Engineer: The binder covers a stretch of strands and neighbouring loops on a cyanobacterial DUF3598 domain-containing protein.

The target sequence is: MTSQWDNFLRNLGEWHGTFASLDSQQREQSRTSSILTLEQGDDARLVRFGLQRWEDAALSGPAAERGTPSSAMQQDYRTLGKQVVFFPSGTFCKGSQQLAPGTAFGGEFGFLAGDRRHRLVILYSEVGRFERSVLIREFRAGTTTEEQPSLAAEQLLGSWQGEEATISADWLEPSVQAITTTIESADLAGVRWLPDAGGFRVPEQVSHRQAFLVEAWWKPGLNQLEHLMRRYDGSGAWQSATLRRLRR

The starting minibinder, with 70 residues, is: MPEEFKEFLREYFKGELTPEQIEKLIEEFEDFYERYREWFRKFPGEEFNPGYEDLWDKLEELKDKILGEQ

The predicted pose of the binder on its target:
């Protein structure tokens, strides 16, 4: 498996999109337009991150044409934290390394395919209740790619073949294996469907005293499905992250 | 920083740090934790949100600093 850094580099580019804040029942509360950049300079070990957002969600085109952003940040990355896991396709997930009482648990699923990114941030309260999410839909600058329609469960049913990769908290040798799986209606019970062909399933309540799983799906094409899973053990520690890249 | 989180940290670092070192870690972490909470509320959904990436990395950094002072 390629390095975390090499996998992260798949995300390089200029991404135009929106950030949509959703409540606990996936009702949109607000939306901003965004430009996100991940760029290498002369130093191959440095990636410069930039993010600008505008309250007008309808803005498009270059930043210079959008007026003053409502928020802006920049950050240099020379290493990656242990809270983020990048798979070889550039698809990633991140989250708290440890759930602890009095802290807000959070995670992010980031799917990448070609000129599209589909990202979902999940946010819990400081008492462990699922509170809201942020849906982030991004397209490489200069492309005409459009959002996909929302999924329905029947589009995922049936036989799939592909690869399953698991990266564990000890960061030892990743597990990679070919798989064949059949998705049935019961396997999708409780999944919440999102715009742009996404979906997720998370517990209503989490605790550092009970193992739990957070997961997301994204369908980048008719015969393609990606499934991210992030597991926590019964002490609240991050245990593993798994990506299934499925085709039929 | 909530008292239940402080109690969690005392148990979490038990066996790696002495009780005196744990209290020093908690004291030094307080300002970072409060900035983390403010950032988390203000900028949810930022890629590499400092609230998620840096909280436990910062605790590890402080642990290493305290152990290096012996």
């Amino acid at each position: 498996m390629t390095s975390q850094w090499d996998n992260f580099l798949r995300n390089l580019g200029e991404w135009h999109g929106t950030f949509a804040s959703l409540d606990s029942q996936q009702r949109e509360q607000s939306r901003t337009s965004s430009i996100l950049t991940l760029e290498q300079g002369d130093d191959a070990r440095l990636v410069r991150f930039g993010l600008q957002r505008w309250e007008d969600a309808a803005l498009s085109g270059p930043a210079a044409e959008r007026g003053t952003p409502s928020s802006a940040m920049q950050q240099d990355y020379r290493t990656l934290g242990k809270q983020v896991v990048f798979f070889p396709s550039g698809t990633f997930c991140k989250g708290s390394q440890q759930l602890a009482p009095g802290t807000a648990f959070g995670g992010e699923f980031g799917f990448l395919a070609g000129d599209r990114r589909h990202r979902l941030v999940i946010l819990y309260s400081e008492v462990g209740r699922f509170e809201r999410s942020v849906l982030i839909r991004e397209f490489r600058a200069g492309t005409t790619t459009e959002e996909q329609p929302s999924l329905a469960a029947e589009q995922l049913l049936g036989s799939w073949q592909g690869e399953e990769a698991t990266i564990s908290a000890d960061w030892l040798e990743p597990s990679v294996q070919a798989i064949t799986t059949t998705i049935e209606s019961a396997d999708l019970a409780g999944v919440r469907w999102l715009p742009d062909a996404g979906g997720f399933r998370v517990p209503e309540q989490v605790s550092h005293r009970q193992a739990f799983l957070v997961e997301a799906w994204w369908k980048p094409g008719l015969n393609q499905l990606e499934h991210l899973m992030r597991r926590y053990d019964g002490s609240g520690a991050w245990q593993s992250a798994t990506l299934r890249r499925l085709r039929r | 920083m909530p008292e239940e989180f402080k109690e969690f940290l005392r148990e979490y670092f038990k066996g790696e740090l002495t009780p005196e070192q744990i209290e020093k870690l908690i004291e030094e972490f307080e300002d970072f934790y409060e900035r983390y909470r403010e950032w988390f509320r203000k900028f949810p959904g930022e890629e590499f949100n400092p609230g998620y990436e840096d909280l436990w990395d910062k605790l590890e950094e402080l642990k290493d600093k305290i152990l290096g002072e012996q």

How do they meet?

Analyst: All structures and effects on binding here come from computation, not experiment. The binder's first and third helices lie against the target loop from Gln97 to Thr103. Its second helix and the long loop after it reach across the strands. Each step is compared with the parent, the best design so far.

Engineer: Judge the Glu47Met, Pro50Glu and Gln70Leu variant: does predicted binding drop?

Analyst: No, it holds about steady. Binder position 47 gives up a salt bridge to target Arg117, while Glu50 gains contact with target Tyr77 and binder Pro44 with target Leu123. Position 70 stays unengaged. Losses and gains may cancel, and the parent stays.

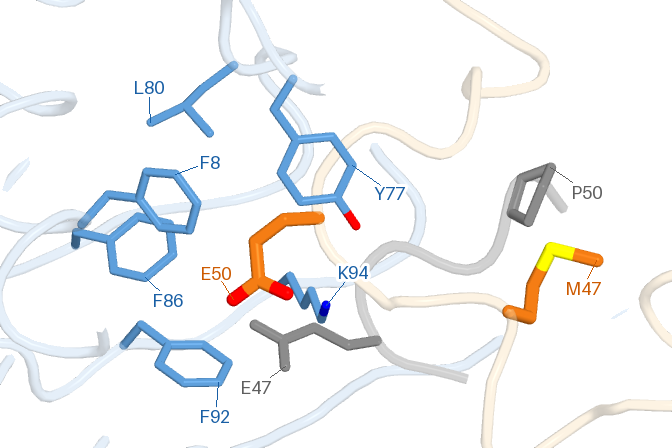
Glu47Met and Pro50Glu near target Tyr77 and Lys94, with old side chains gray, new ones orange and target residues blue. Only one of the repeated predictions is pictured each time, with dashes for its possible hydrogen bonds; some don't hold up in repeat predictions, and the text doesn't count them.

Engineer: Do Pro2Ser, Gly45Met and Asp57Lys raise, lower or preserve predicted binding?

Analyst: They lower it. Ser2 lacks proline's contact with target Gly102, and Lys57 lacks aspartate's hydrogen bond to target Gln97. Met45 reaches target Leu123, but the binder shifts and its Glu4 loses a hydrogen bond to the Gly102 backbone. A bulky residue in place of glycine may force that movement.

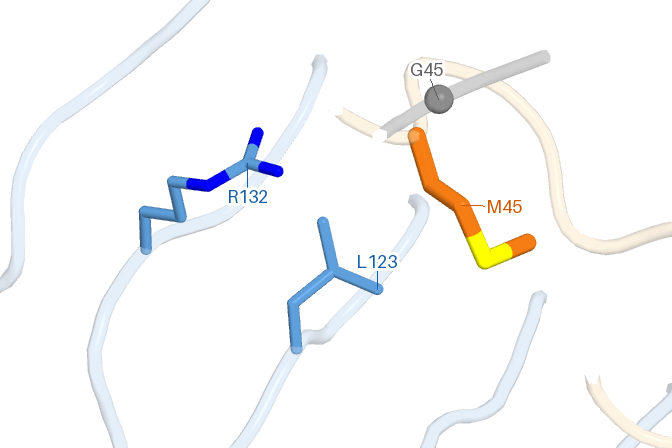
Gly45Met with target Leu123 and Arg132.

Engineer: Where do Glu4Gln, Phe5Trp and Phe48Trp land relative to the parent?

Analyst: Far below it in the prediction, with no reliable binding arrangement. In the parent, Glu4 bonds to target Gly102, Phe5 rests on target Ala100 and Thr103, and Phe48 on target Phe8, Tyr77, Val84 and Phe86. Tryptophan may be too large for either site, but new contacts cannot be read.

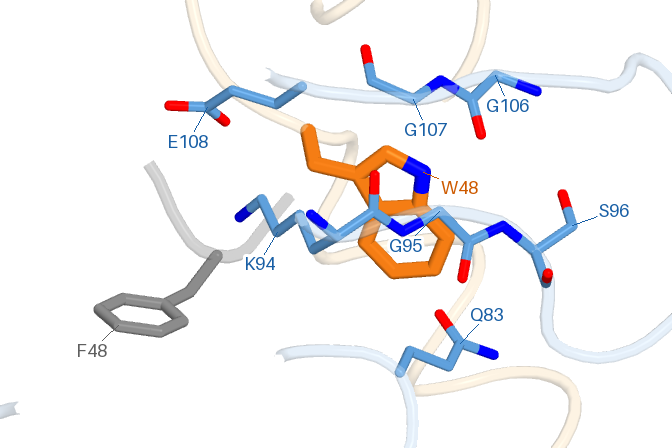
Phe48Trp with target Gln83, Lys94 and Glu108.

Engineer: Is predicted binding diminished with Phe8Gln, Tyr52Leu and Glu53Asn?

Analyst: Yes, greatly, and the binder's placement becomes uncertain. Its Phe8 normally lies against target Gln98, Ala100, Pro101 and His208, while the backbone at 52 and 53 bonds to target Gln83. Flexible, polar glutamine is plausibly a poor substitute for that flat ring, though the other replacements may contribute.

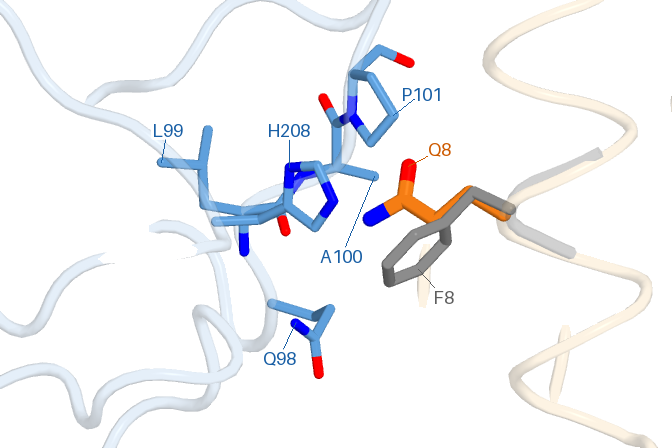
Phe8Gln with target Gln98, Ala100, Pro101 and His208.

Engineer: Tell me whether Phe43His, Glu53Gln and Asp57Gln gain or lose predicted affinity.

Analyst: They gain it, and this becomes the parent. The replaced sites explain little: 43 stays unengaged, 53 loses its backbone bond to target Gln83, and 57 only grazes target Gln97 instead of bonding to it. Elsewhere, binder Arg41 gains a backbone hydrogen bond to target Arg132, and binder Pro44 settles on target Val121 and Leu123. The benefit may be indirect.

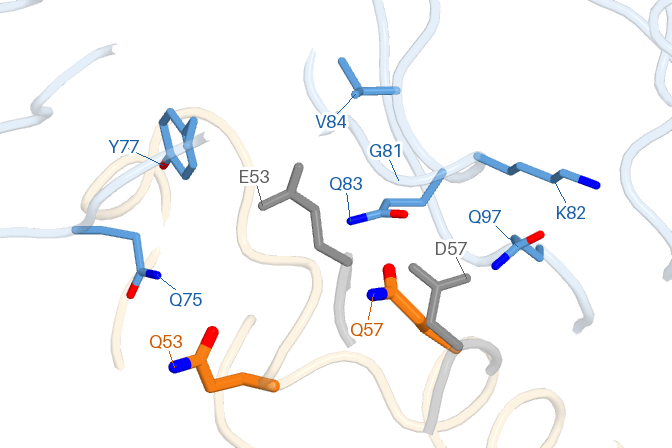
Asp57Gln and Glu53Gln with target Lys82, Gln83 and Gln97.

Engineer: Glu47Met, Lys63Leu and Gln70Leu: keep or toss?

Analyst: Toss; predicted binding worsens sharply. Position 47 trades a backbone bond to target Lys94 for packing on target Gly106 and Leu123. Binder Phe40 and Pro44 both leave Leu123, so methionine may be displacing them. Neither 63 nor 70 engages the target before or after.

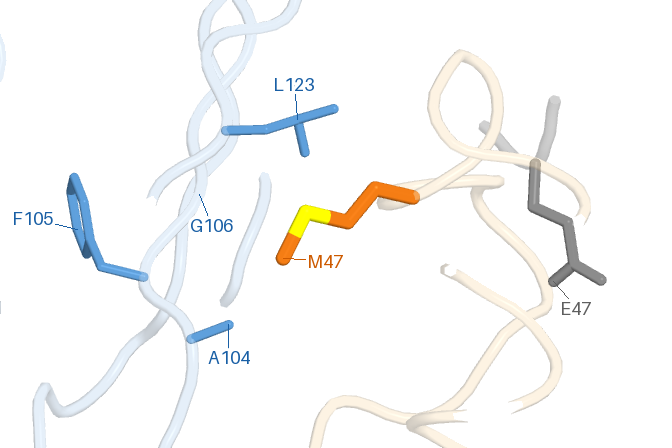
Glu47Met with target Gly106 and Leu123.

Engineer: With Glu4Arg, Gly45Glu and Leu55Asp, does predicted binding drop?

Analyst: Yes, it drops. Arg4 still touches target Pro101 but loses the bond to Gly102, and Asp55 loses leucine's light touch on target Thr103. Glu45 exchanges glycine's backbone bond to target Arg119 for a salt bridge to target Arg53 and packing on Phe19, Val121 and Val134. Those greasy neighbours may suit a charge poorly, and the binder shifts again.

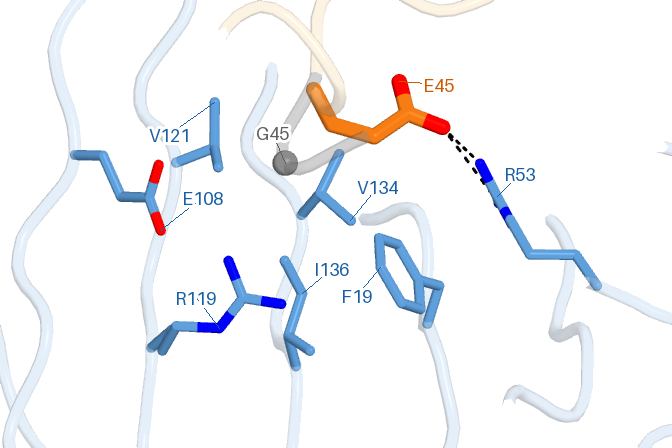
Gly45Glu with target Phe19, Arg53, Val121 and Val134.

Engineer: What do Phe5Val, Arg37Glu and Glu47Lys do to predicted binding?

Analyst: They lower it drastically, leaving no trustworthy complex. Valine has less surface than Phe5 to offer target Ala100 and Thr103. Glu37 would put a like charge where arginine pairs with target Glu126, as would Lys47 near target Lys94. Any of these could be responsible.

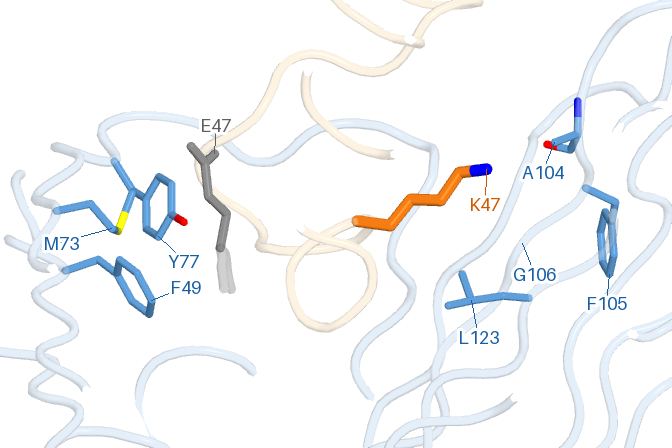
Glu47Lys with target Tyr77, Gly106 and Leu123.

Engineer: Where does the Arg37Phe, Glu46Phe and Tyr52Phe variant land?

Analyst: Far below the parent, as modelled. Binder Arg37 and Glu46 give up salt bridges to target Glu126 and Arg53. The new rings find target Thr103 at 37, and target Phe49 and Met73 at 46, while 52 loses a faint contact with target Gln75. Binder Arg41 also loses its bonds. Hydrophobic contact apparently does not make up for the charge pairs.

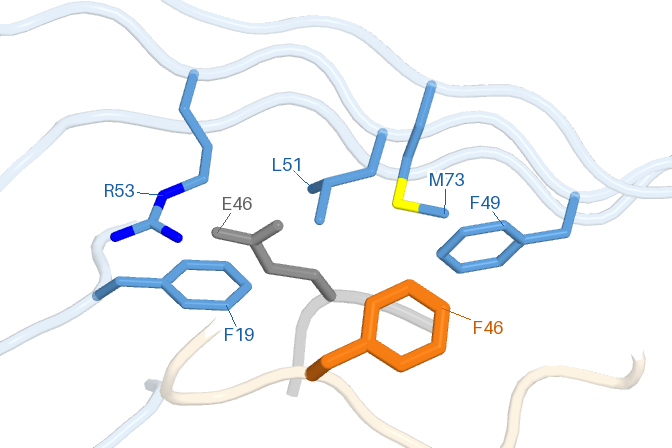
Glu46Phe with target Phe49, Arg53 and Met73.

Engineer: Is predicted binding diminished with Phe40Leu, Trp56Phe and Asp64Lys?

Analyst: No, it is enhanced, and these carry forward. Leu40 gives up phenylalanine's packing around target Gly106, Val121 and Leu123. Phe56 stays on target Gln98 and Ala100 but loses tryptophan's bond to the Gln98 backbone. Position 64 remains unengaged. Meanwhile, binder Asp54 gains a hydrogen bond to the target Gln97 backbone, and binder Leu55 packs on target Thr103. Smaller side chains may let the third helix seat better, though no replacement is isolated.

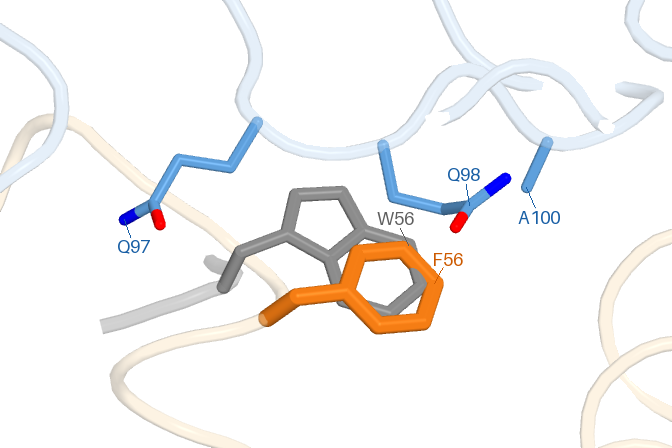
Trp56Phe with target Gln97, Gln98 and Ala100.

Engineer: Does the Glu47Met, Pro50Glu and Lys63Leu variant gain or lose predicted affinity?

Analyst: It loses a great deal. Previously unengaged position 47 reaches target Gly106 and Leu123. Glu50 keeps proline's contact with target Tyr77 and adds a backbone bond to it and a salt bridge to target Lys94. However, binder Pro2 and Glu4 detach from target Gly102, which may outweigh those gains. Leu63 again accompanies a steep fall without any contact to explain it.

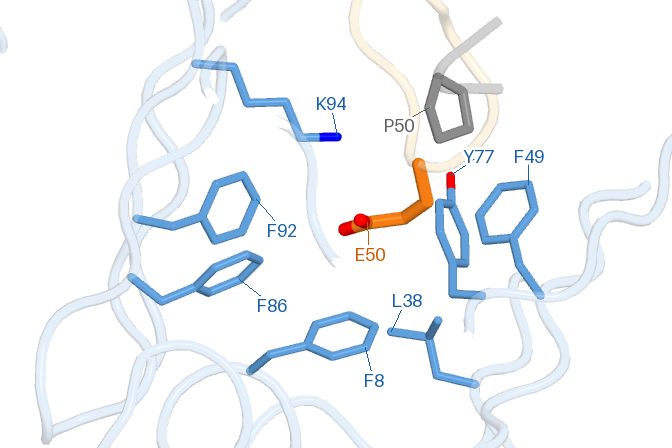
Pro50Glu with target Phe49, Tyr77 and Lys94.

Engineer: Keep or toss Pro2Ala, Gln53Leu and Gln57Met?

Analyst: Toss; predicted binding is much worse. Met57 packs on target Gln83, which Gln53 brushes in the parent and Leu53 no longer does. Ala2 leaves target Gly102, binder Glu4 loses its bond there, and binder Asp54 stops packing on target Gln97. Rigid proline may help position the start of the first helix.

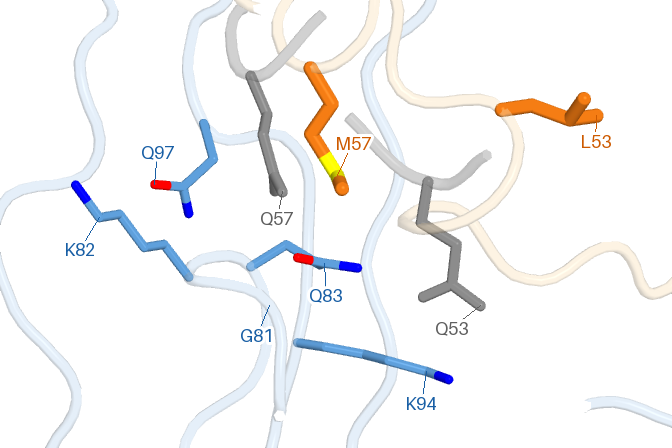
Gln57Met and Gln53Leu with target Lys82, Gln83 and Gln97.

Engineer: Judge Phe48Pro, Pro50Glu and Asp54Glu: does predicted binding fall?

Analyst: Yes, it falls. Position 48 only skims the target with either residue. Glu50 loses proline's packing on target Tyr77, while Glu54 preserves aspartate's contacts with target Gln83 and Gln97 and adds Ser96. Moving a proline along the binder loop may alter its shape, but the contacts offer only a partial explanation.

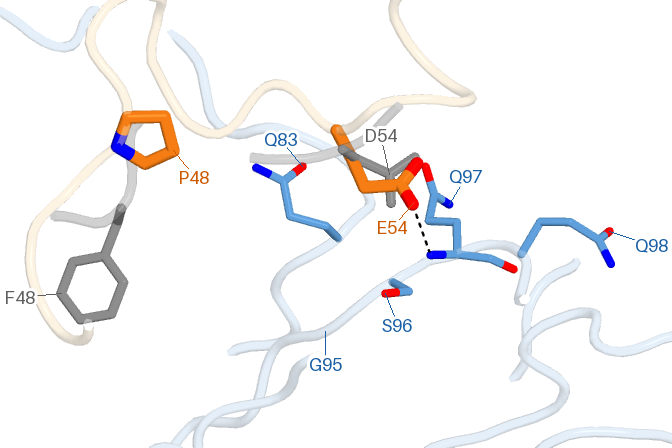
Phe48Pro and Asp54Glu with target Gln83, Ser96 and Gln97.

Engineer: Do Phe8Tyr, Phe48Pro and Asn49Ser raise, lower or preserve predicted binding?

Analyst: They roughly preserve it, so the parent stays. Binder Tyr8 keeps a ring against target Ala100, Pro101 and His208, and hydrogen-bonds to target Gln98. Pro48 now packs on target Gln75, and 49 still just grazes target Tyr77. Proline at 48 seems tolerable, pointing to 50 or 54 in the previous step.

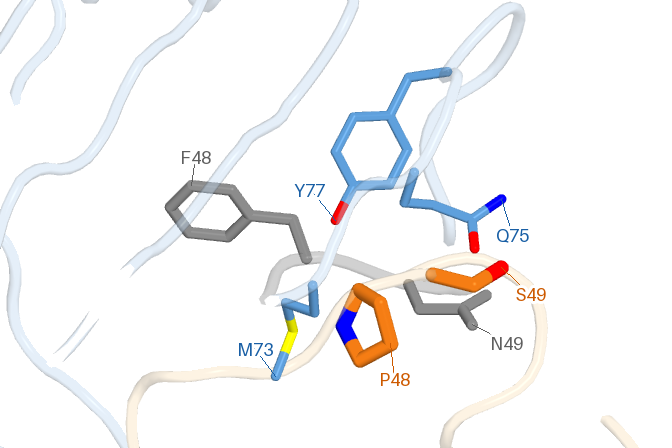
Phe48Pro and Asn49Ser with target Met73, Gln75 and Tyr77.

Engineer: Where do Pro2Leu, Pro50Tyr and Leu55Asn land against the parent?

Analyst: Far below it in the prediction. Tyr50 extends beyond proline's contact with target Tyr77 to target Phe8, Leu38, Phe49 and Phe86. Yet Leu2 and Asn55 only brush target Gly102 and Thr103, where their predecessors pack, and binder Glu4 loses its bond. Filling the hydrophobic patch apparently cannot offset a looser hold on the target loop.

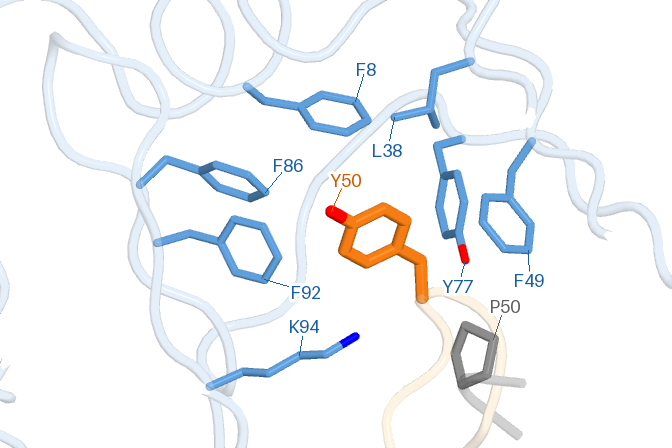
Pro50Tyr with target Phe8, Leu38, Phe49, Tyr77 and Phe86.

Engineer: Is predicted binding diminished with Phe8Leu, Glu46Val and Phe48Trp?

Analyst: Yes, severely, and no dependable placement emerges. Leu8 removes the binder's ring from beside target Pro101 and His208. Val46 cannot form glutamate's salt bridge to target Arg53, and Trp48 adds bulk where phenylalanine just brushes target Lys94. Their separate effects are unknown.

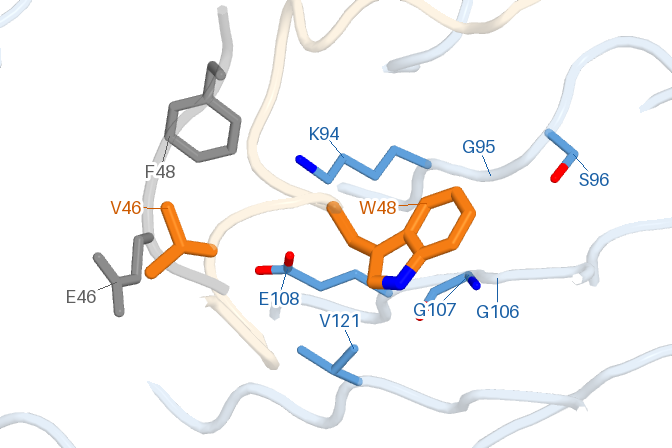
Phe48Trp and Glu46Val with target Lys94, Glu108 and Val121.

Engineer: Do Leu40Phe, Glu47Ala and Leu55Glu gain or lose predicted affinity?

Analyst: They lose it. Two unengaged binder positions find partners, Phe40 on target Gly106 and Ala47 on target Phe49 and Tyr77, while 55 still touches target Thr103. But binder Pro2 and Glu4 come off target Gly102, suggesting that contact over the strands comes at the loop's expense.

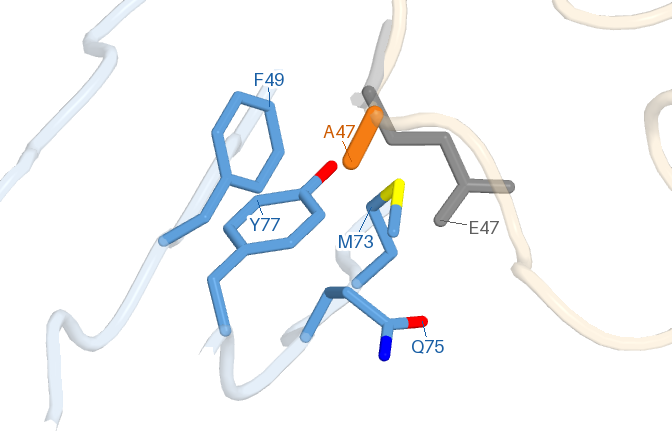
Glu47Ala with target Phe49 and Tyr77.

Engineer: Glu4Lys, Arg41Pro and Phe56Leu: keep or toss?

Analyst: Toss; predicted binding collapses, with no credible arrangement. Lysine cannot accept a hydrogen bond from the target Gly102 backbone as glutamate can, and Leu56 removes the ring lying on target Gln98 and Ala100. Arg41 has no lasting contact in this parent, but proline could distort the binder's second helix.

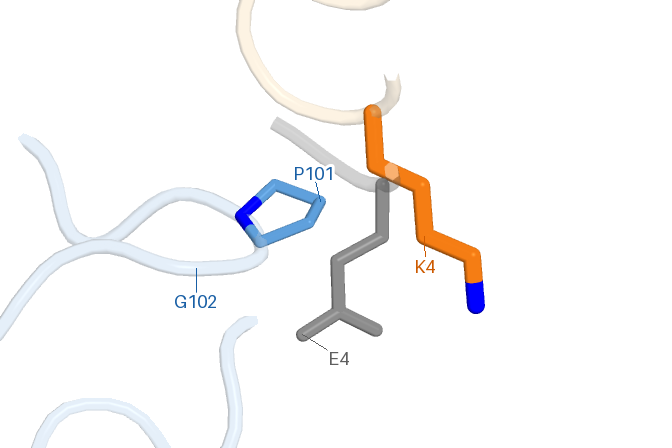
Glu4Lys with target Pro101 and Gly102.

Engineer: Which design comes out best?

Analyst: The one combining Phe43His, Glu53Gln and Asp57Gln with Phe40Leu, Trp56Phe and Asp64Lys. It is predicted to bind better than the start, with a confidently modelled interface.

Its sequence is: MPEEFKEFLREYFKGELTPEQIEKLIEEFEDFYERYREWLRKHPGEEFNPGYQDLFQKLEELKKKILGEQ

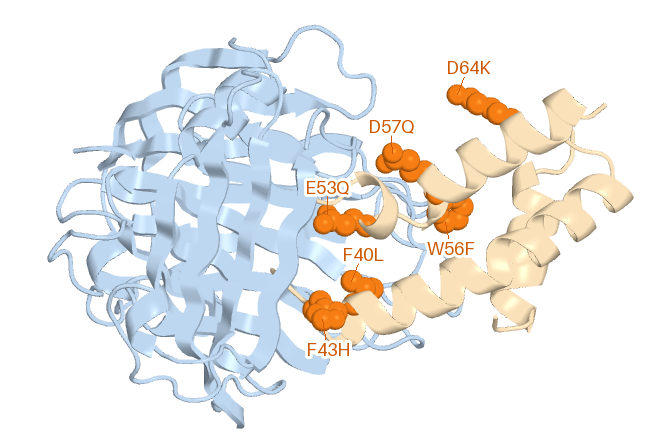
The final complex, with the target pale blue, the binder pale orange and side chains that differ from the start as orange spheres.

Engineer: What does this target want from a binder?

Analyst: The predictions favor a close fit around the target loop from Gln97 to Thr103. On the binder, that means Pro2 against target Gly102, a hydrogen-bond acceptor like Glu4 for its backbone, and aromatic rings at 5, 8, 12 and 56. Phenylalanine suits 5 and 56, and tyrosine also appears acceptable at 8. Binder Asp54 bonds to the target Gln97 backbone, and hydrophobic Leu55 covers target Thr103.

Beyond that loop, they favor positive Arg37 facing target Glu126, negative Glu46 facing target Arg53, and compact Pro50 on target Tyr77. They disfavor variants that lose those charge pairs, enlarge binder Gly45, put tryptophan at 48 or leucine at 63, or remove the ring at 8. Because replacements come in groups, these preferences are inferences. The most consistent warning is against adding contacts over the strands while losing the hold on target Gly102.